Target, the putative type II restriction enzyme MjaVIP from Methanocaldococcus jannaschii: MLHFGGFIMEINHISKILEKEREEYIRNKVEEYLKQGFSKDDAVNKANQSWRTYIGHRIQDVIYNLLKKFLKDSGLKVTTDKALNNRNLPEELDKVKRLIAINYGEYLFLPDADVIVYKVENNDIKIIAIISVKNSFRERRFETTYWKLKLKESPVTSHIKVFLATPDKDNEISYKCPNGKPKKMRIILEYELDGIYFLKEDFEETEKAKHFGKIVEDIIEISKKL

Starting design, an 83-residue minibinder: SDLEERAEELIEFAEYLIDLAELLLEEGRPEFAIEWLKIAVRWLQEALELARKNNLDELAERIEKLIERAKELIERAEKIKES

Computed backbone of the complex, before any changes:
């Protein structure tokens, strides 16, 4: 039995902790850089870059563990691209790796997906979705859309849903332009991906752009159709 | 067993949060350490329930020790915060 209320509460609590931590981290780093002689603009930029490096892995781990916890009762399993790169894969994970690999002639590459959701039915493995976790869109901003396009090229992988999960704390895709239009990056990501899931409240909801608290429900519904 | 595996997953996340909290204490940020430790305790309590329900006594004892460690770290963090 799914506990959607529990998932939403956990996400909101963790998001609040991360926001308070970000605020203190940025303030302390700005002060530190100012004491080192950097201008205010440079100090703020450096502090934000430092935070992105610091927090990136923590958000991924939190999302991985929450999805693993809340999807398990629905018979869905969760792994990561990092786990699939280990030398000594269990047979089940080796099959997951082979099912999502992208063929480049002599080479097979894994999509750069942080979290992979799959199910096992009658010894068959079915990949449901991959979730890319992005804290910032300053670098590799369209990497996730590239992997969606590559997965669509093969009938074996074309069913795989590609989601983006993001706190978007710098409002790079959640806020509109001054003229009221969505930002270009938001338009492209929302068009190409199967969903964008925000780890914050301040964004315009659409059919594809939702609060991260909805992702468990959506994944379960998708898995029933496969 | 599926329930034992589920308990181990909860333990792994809680251990990650405990390690993070220790780092935060070393960095002089006890308020954030306390918040992460509270989450860790909640996950460990859930894992403990699963272990007891399935008569996994060794696992339950391990989880109880982790809960005690997390609570000791909370007390230490509260002390540091008040200094």
């Amino acid at each position: 039995m799914l506990h959607f209320g529990g998932f939403i509460m956990e996400i909101n609590h963790i998001s609040k902790i991360l926001e308070k931590e970000r605020e203190e981290y940025i303030r302390n780093k700005v002060e530190e850089y100012l004491k080192q002689g950097f201008s205010k603009d440079d100090a703020v930029n450096k502090a934000n870059q430092s935070w992105r490096t610091y927090i990136g892995h923590r958000i991924q781990d939190v999302i991985y563990n929450l999805l693993k916890k809340f999807l398990k009762d629905s018979g869905l399993k969760v792994t990561t691209d990092k786990a699939l790169n280990n030398r000594n894969l269990p047979e089940e994970l080796d099959k997951v790796k082979r099912l999502i690999a992208i063929n480049y002639g002599e080479y097979l590459f894994l999509p750069d997906a942080d979290v992979i959701v799959y199910k096992v039915e009658n010894n068959d493995i079915k990949i449901i979705a991959i979730i890319s976790v992005k804290n910032s869109f300053r670098e590799r901003r369209f990497e996730t859309t590239y992997w969606k396009l590559k997965l669509k090229e093969s009938p074996v992988t074309s069913h795989i849903k590609v989601f983006l999960a993001t706190p978007d704390k710098d409002n790079e895709i959640s806020y509109k332009c001054p003229n009221g239009k969505p930002k270009k990056m938001r338009i492209i990501l929302e068009y190409e991906l199967d969903g964008i899931y925000f780890l914050k409240e301040d964004f315009e909801e659409t059919e594809k752009a939702k609060h991260f608290g909805k992702i468990v429900e959506d994944i379960i519904e998708i898995s029933k159709k496969l | 067993s599926d329930l034992e595996e589920r308990a181990e997953e909860l333990i792994e996340f809680a251990e990650y949060l405990i390690d993070l909290a220790e780092l935060l204490l070393e960095e002089g940020r006890p308020e954030f350490a306390i918040e992460w430790l509270k989450i860790a305790v909640r996950w460990l309590q859930e894992a403990l329930e699963l272990a007891r329900k399935n008569n996994l006594d060794e696992l339950a004892e391990r989880i109880e020790k982790l809960i005690e460690r997390a609570k000791e770290l909370i007390e230490r963090a509260e002390k540091i915060k008040e200094s």

The site lay mostly on two helical stretches of the target, G6 to E24 and Y54 to K72. It combined hydrophobic residues (F7, I11, I14, I17, L18, V62, L66, F70) with charged ones such as E10, K20, E21, E24, K69 and, in a loop, D73. Every structure here, and every verdict on whether binding rose, fell or held, came from computation rather than measurement.

The first mutant was E9→D/F13→N/E35→S/R42→H. The old residues had no assignable contacts, since the starting design could not be placed reliably on the target. The predicted effect was nil: the mutant was equally hard to place, and the start remained the running best.

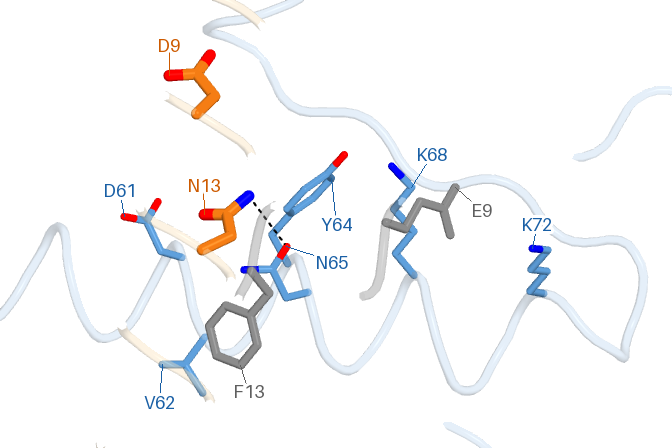
F13→N and E9→D, with old side chains gray, new ones orange, and target residues including D61, V62 and N65 blue. These views use one predicted model apiece and draw its polar contacts as dashes; the text goes by what most predictions agree on, which may be fewer bonds.

E9→M/D19→R/L23→E/W43→F/E46→L was also made on the unplaced start. It was far more likely to bind, by the model, and became the running best. Binder M9 lay against target F70 and D73, F43 against target F7, E10 and I11, and L46 against target G6. Binder R19 sat near the like-charged target K69, while E23 had no lasting partner. Trading acids for nonpolar side chains probably suited the site, though no edit could be credited alone.

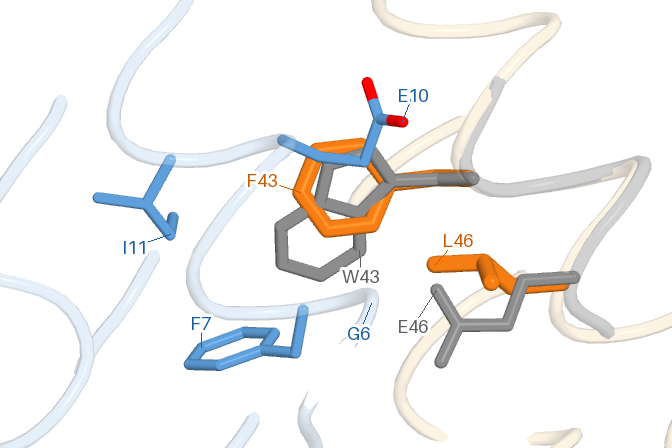
W43→F and E46→L by target G6, F7, E10 and I11, with the old binder overlaid on the new pose.

L20→A/R42→T changed a leucine touching target R58 and an arginine that touched target H13 and salt-bridged E10. The pair was predicted to weaken binding greatly and was dropped. No reliable pose remained, perhaps because the shorter side chains could not reach those partners.

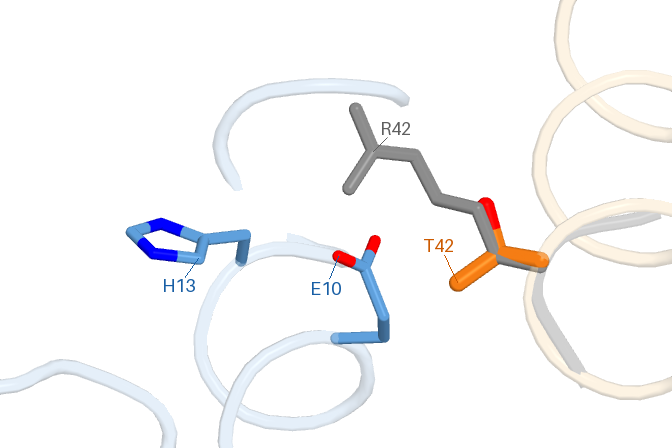
R42→T beside target E10 and H13.

In E5→A/E8→K/I39→M, the old E5 lay near target D73, E8 had no stable contact, and I39 rested on target H13 and I17. The predicted effect was positive, and all three edits were kept. Binder A5 only grazed target D73, K8 stayed free, and M39 met target I14 and I17. Relief of acid-to-acid repulsion, more hydrophobic packing, or both may have helped.

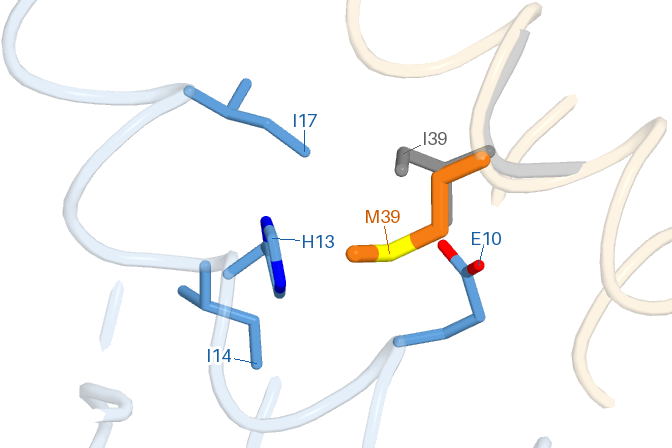
I39→M among target E10, H13, I14 and I17.

W36→V replaced a tryptophan spanning target I14, I17, L18, R58 and V62. By the model, this mutant was far less likely to bind, and it was discarded. It could no longer be placed with confidence. Valine was probably too small to bridge the two target helices as the broad indole ring had.

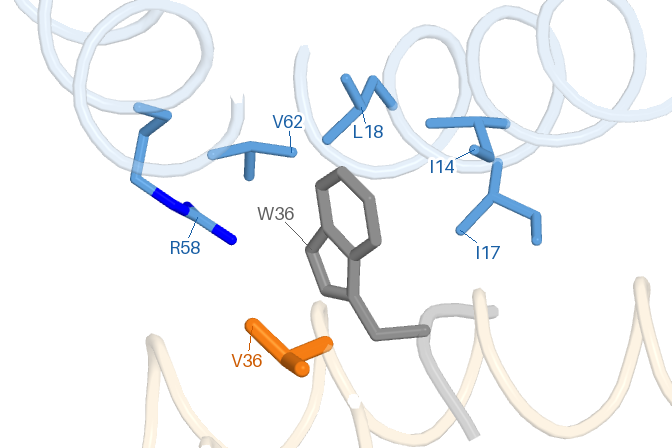
W36→V with target I14, I17, L18, R58 and V62.

Next came A5→K/K8→R/E31→K. Binder A5 had grazed target D73, K8 had been free, and E31 had sat near target E21 and E24. The edits were predicted to boost binding and were carried forward. Contacts at positions 5 and 8 were unchanged, but K31 formed a salt bridge with target E24. Removing an acid from beside an acidic patch was a plausible reason.

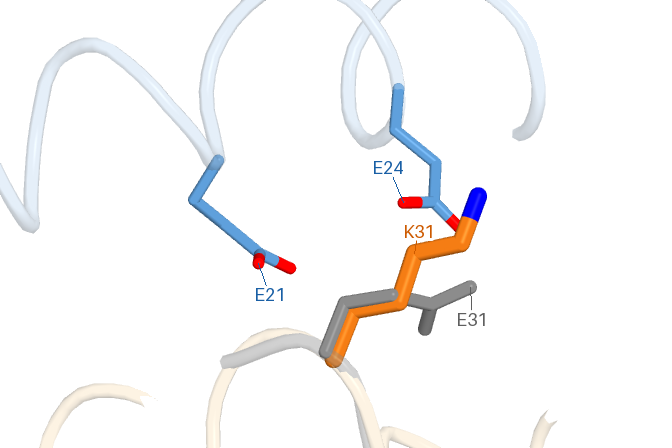
E31→K opposite target E21 and E24.

R6→L/R8→E replaced one arginine that brushed target M1 and L2 and another with no regular partner. The predicted effect was negative, so the running best stood. Binder L6 settled onto target M1 and L2, and E8 stayed free. Elsewhere, amid other shifts, binder F13 lost target K69, and binder R29 left target Y25 and neared the like-charged target K29. These changes may have outweighed the added packing.

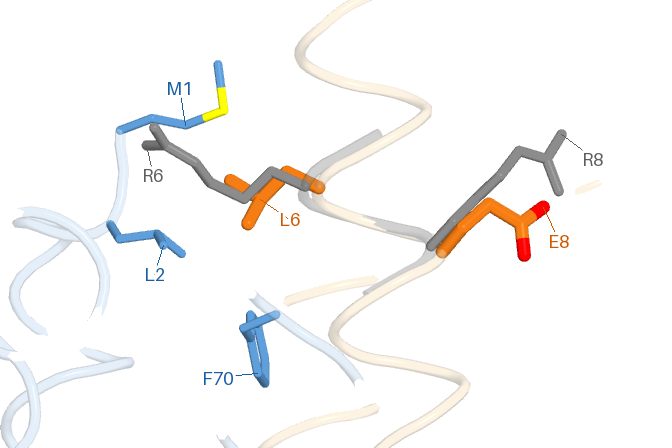
R6→L and R8→E with target M1, L2 and F70.

R8→E/Y16→F altered the free arginine and a tyrosine that hydrogen-bonded to target D61 while lying on V62 and N65. Predicted binding was about the same, and neither edit was adopted. Binder F16 touched all three target residues without the hydrogen bond, suggesting that the hydroxyl added little.

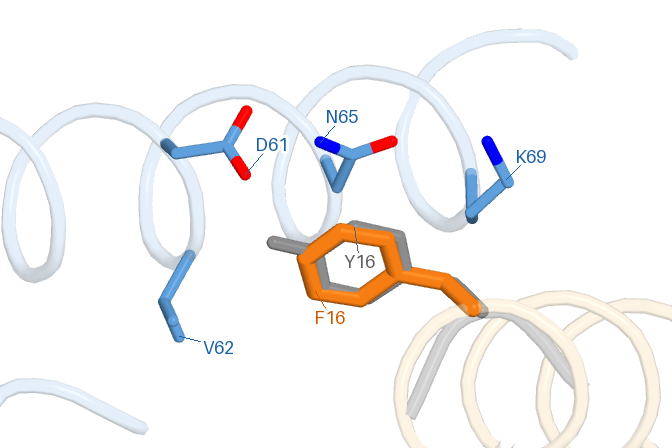
Y16→F beside target D61, V62, N65 and K69.

Y16→L/E35→I/W36→I/L46→H involved that tyrosine again, along with a glutamate salt-bridged to target K20, the tryptophan on target I14, I17 and V62, and a leucine on target G6 and F7. The set was predicted to diminish binding sharply and was rejected. No dependable pose emerged. Shrinking W36 might have sufficed, as with valine, but the other edits could have contributed.

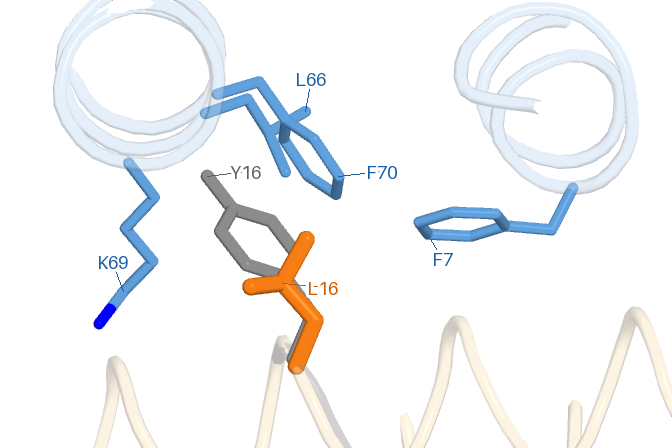
Y16→L near target F7, L66, K69 and F70, with the old binder overlaid on the new pose.

Before R8→E/M9→K/M39→L/L46→M, binder R8 was free, M9 touched target F70 and D73, M39 touched target H13, I14 and I17, and L46 touched target G6 and F7. The predicted effect was slightly positive, making this the running best. Binder K9 kept both partners and salt-bridged target D73, L39 lay on target E10 and I17, and M46 also reached E10. The new charge pair may have supplied part of the gain.

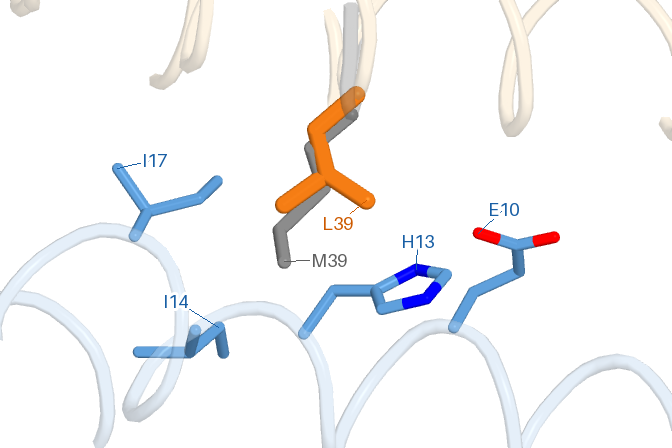
M39→L among target E10, H13, I14 and I17.

K9→Q/L17→V exchanged that salt-bridging lysine and a leucine with no persistent target contact. The pair was predicted to strengthen binding a little and was retained. Binder Q9 touched target K69 and hydrogen-bonded to D73 and the F70 backbone, while binder K5 closed onto target D73 and V17 stayed off the interface. The amide's hydrogen bonds apparently made up for the lost salt bridge.

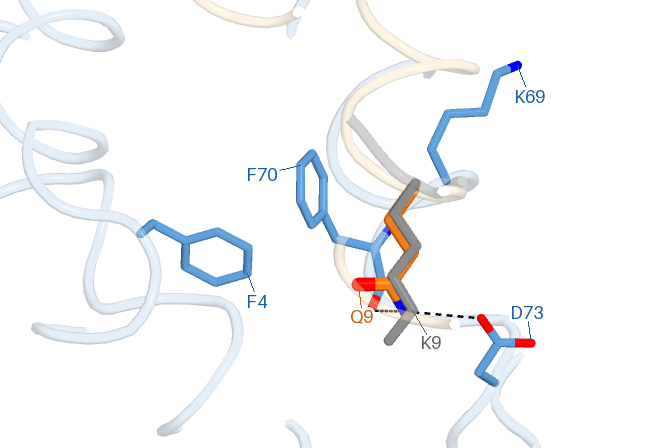
K9→Q with target F4, K69, F70 and D73.

Q9→E/F13→V changed that glutamine and a phenylalanine seated on target V62, N65, L66 and F70. The model found the mutant much less likely to bind, and it was set aside with no trustworthy pose. An acid facing target D73 and a gap left by the ring were both plausible causes.

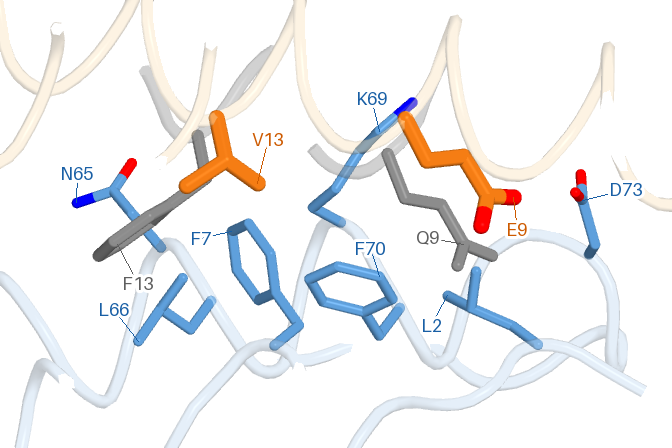
F13→V and Q9→E with target residues including N65, L66, F70 and D73.

V17→L/F43→W replaced the noncontacting valine and a phenylalanine on target F7, E10 and I11. This was predicted to weaken binding and was not kept. Binder W43 held those partners and reached target L66 and F70, but binder F13 lost target F70 and K5 lost target D73. Despite added contacts elsewhere, the larger ring may have crowded F13.

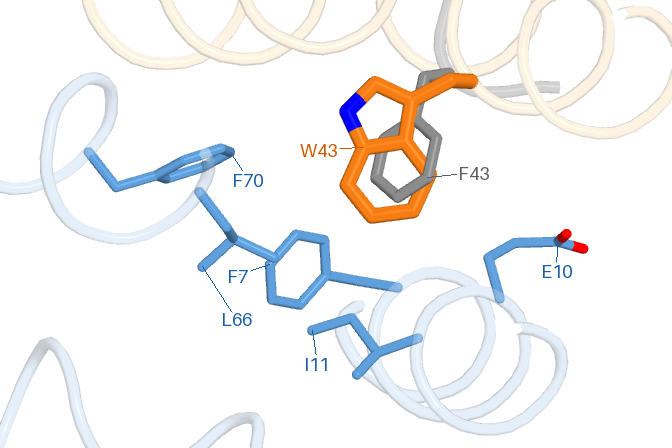
F43→W among target F7, E10, I11, L66 and F70.

V17→L/K31→Y changed the same valine and a lysine that by then only skimmed target E24. The predicted effect was roughly neutral, leaving the running best in place. Binder Y31 lightly touched target K20, and L17 stayed clear of the target. Position 31 seemed not to need a positive charge.

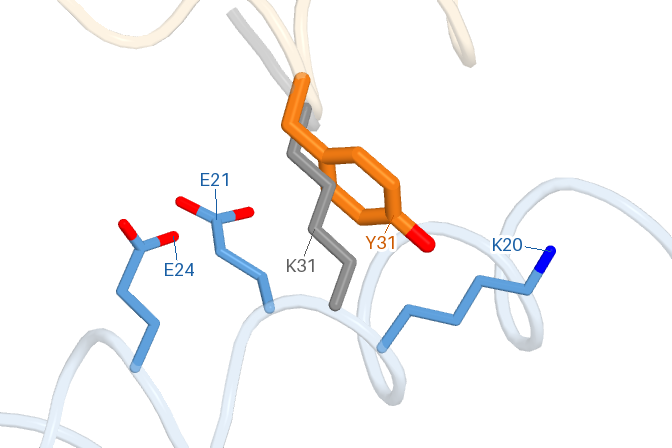
K31→Y near target K20, E21 and E24.

V17→L/F43→Y returned to the valine and the ring on target F7, E10 and I11. The predicted effect was strongly negative, and the mutant was dropped. Binder Y43 hydrogen-bonded to the target backbone at F7 and I11, but Q9 lost its bond to target F70, W36 lost target I14, and L39 lost target I17. Since V17→L had just appeared tolerable, the likelier cause was a hydroxyl forced into a snug hydrophobic spot.

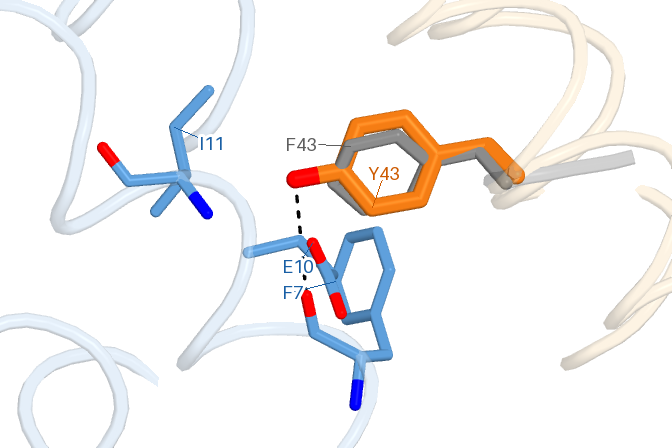
F43→Y beside target F7, E10 and I11.

L10→Y/V17→L changed a leucine resting on target F70, together with the noncontacting valine. By the model, the mutant was slightly more likely to bind, and both edits were kept. Binder Y10 touched target F7 as well as F70, while L17 remained off the interface. The ring probably helped by covering both target phenylalanines.

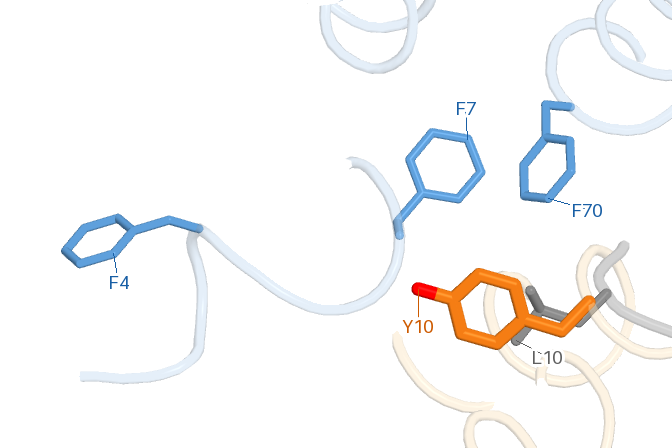
L10→Y with target F4, F7 and F70.

That mutant was the best overall, confidently placed and predicted to be far more likely to bind than the start: SDLEKRAEQYIEFAEYLIRLAEELLEEGRPKFAIEWLKLAVRFLQMALELARKNNLDELAERIEKLIERAKELIERAEKIKES

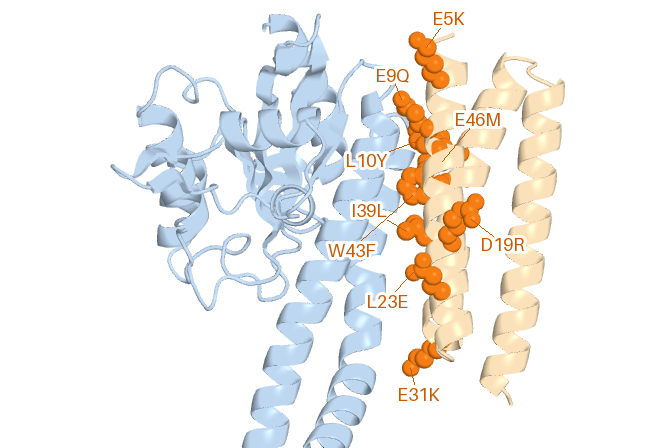
The final complex, with the target pale blue, the binder pale orange, and side chains that differ from the start as orange spheres.

The predictions favored two binder helices presenting an aromatic and aliphatic face. On the second, W36 covered target I14, I17, L18 and V62, and was the one residue whose importance a lone edit showed. F43 fitted against target F7 and E10, flanked by nonpolar L39 and M46. On the first helix, Y10 covered target F7 and F70, F13 lay on target N65, L66 and F70, and either tyrosine or phenylalanine served at position 16.

Around that face, the favored design had polar partners for the target's charges: binder Q9 for target D73, R42 for target E10, E35 for target K20, E12 for target K72, and R29 for target E21. The predictions argued against shrinking W36 and, on the weaker evidence of combined edits, against shrinking F13, shortening L20 and R42 together, using tryptophan or tyrosine at 43, or placing acids at binder positions 5, 9 and 31. Extra contacts were a poor guide to predicted binding when they came at the cost of established ones.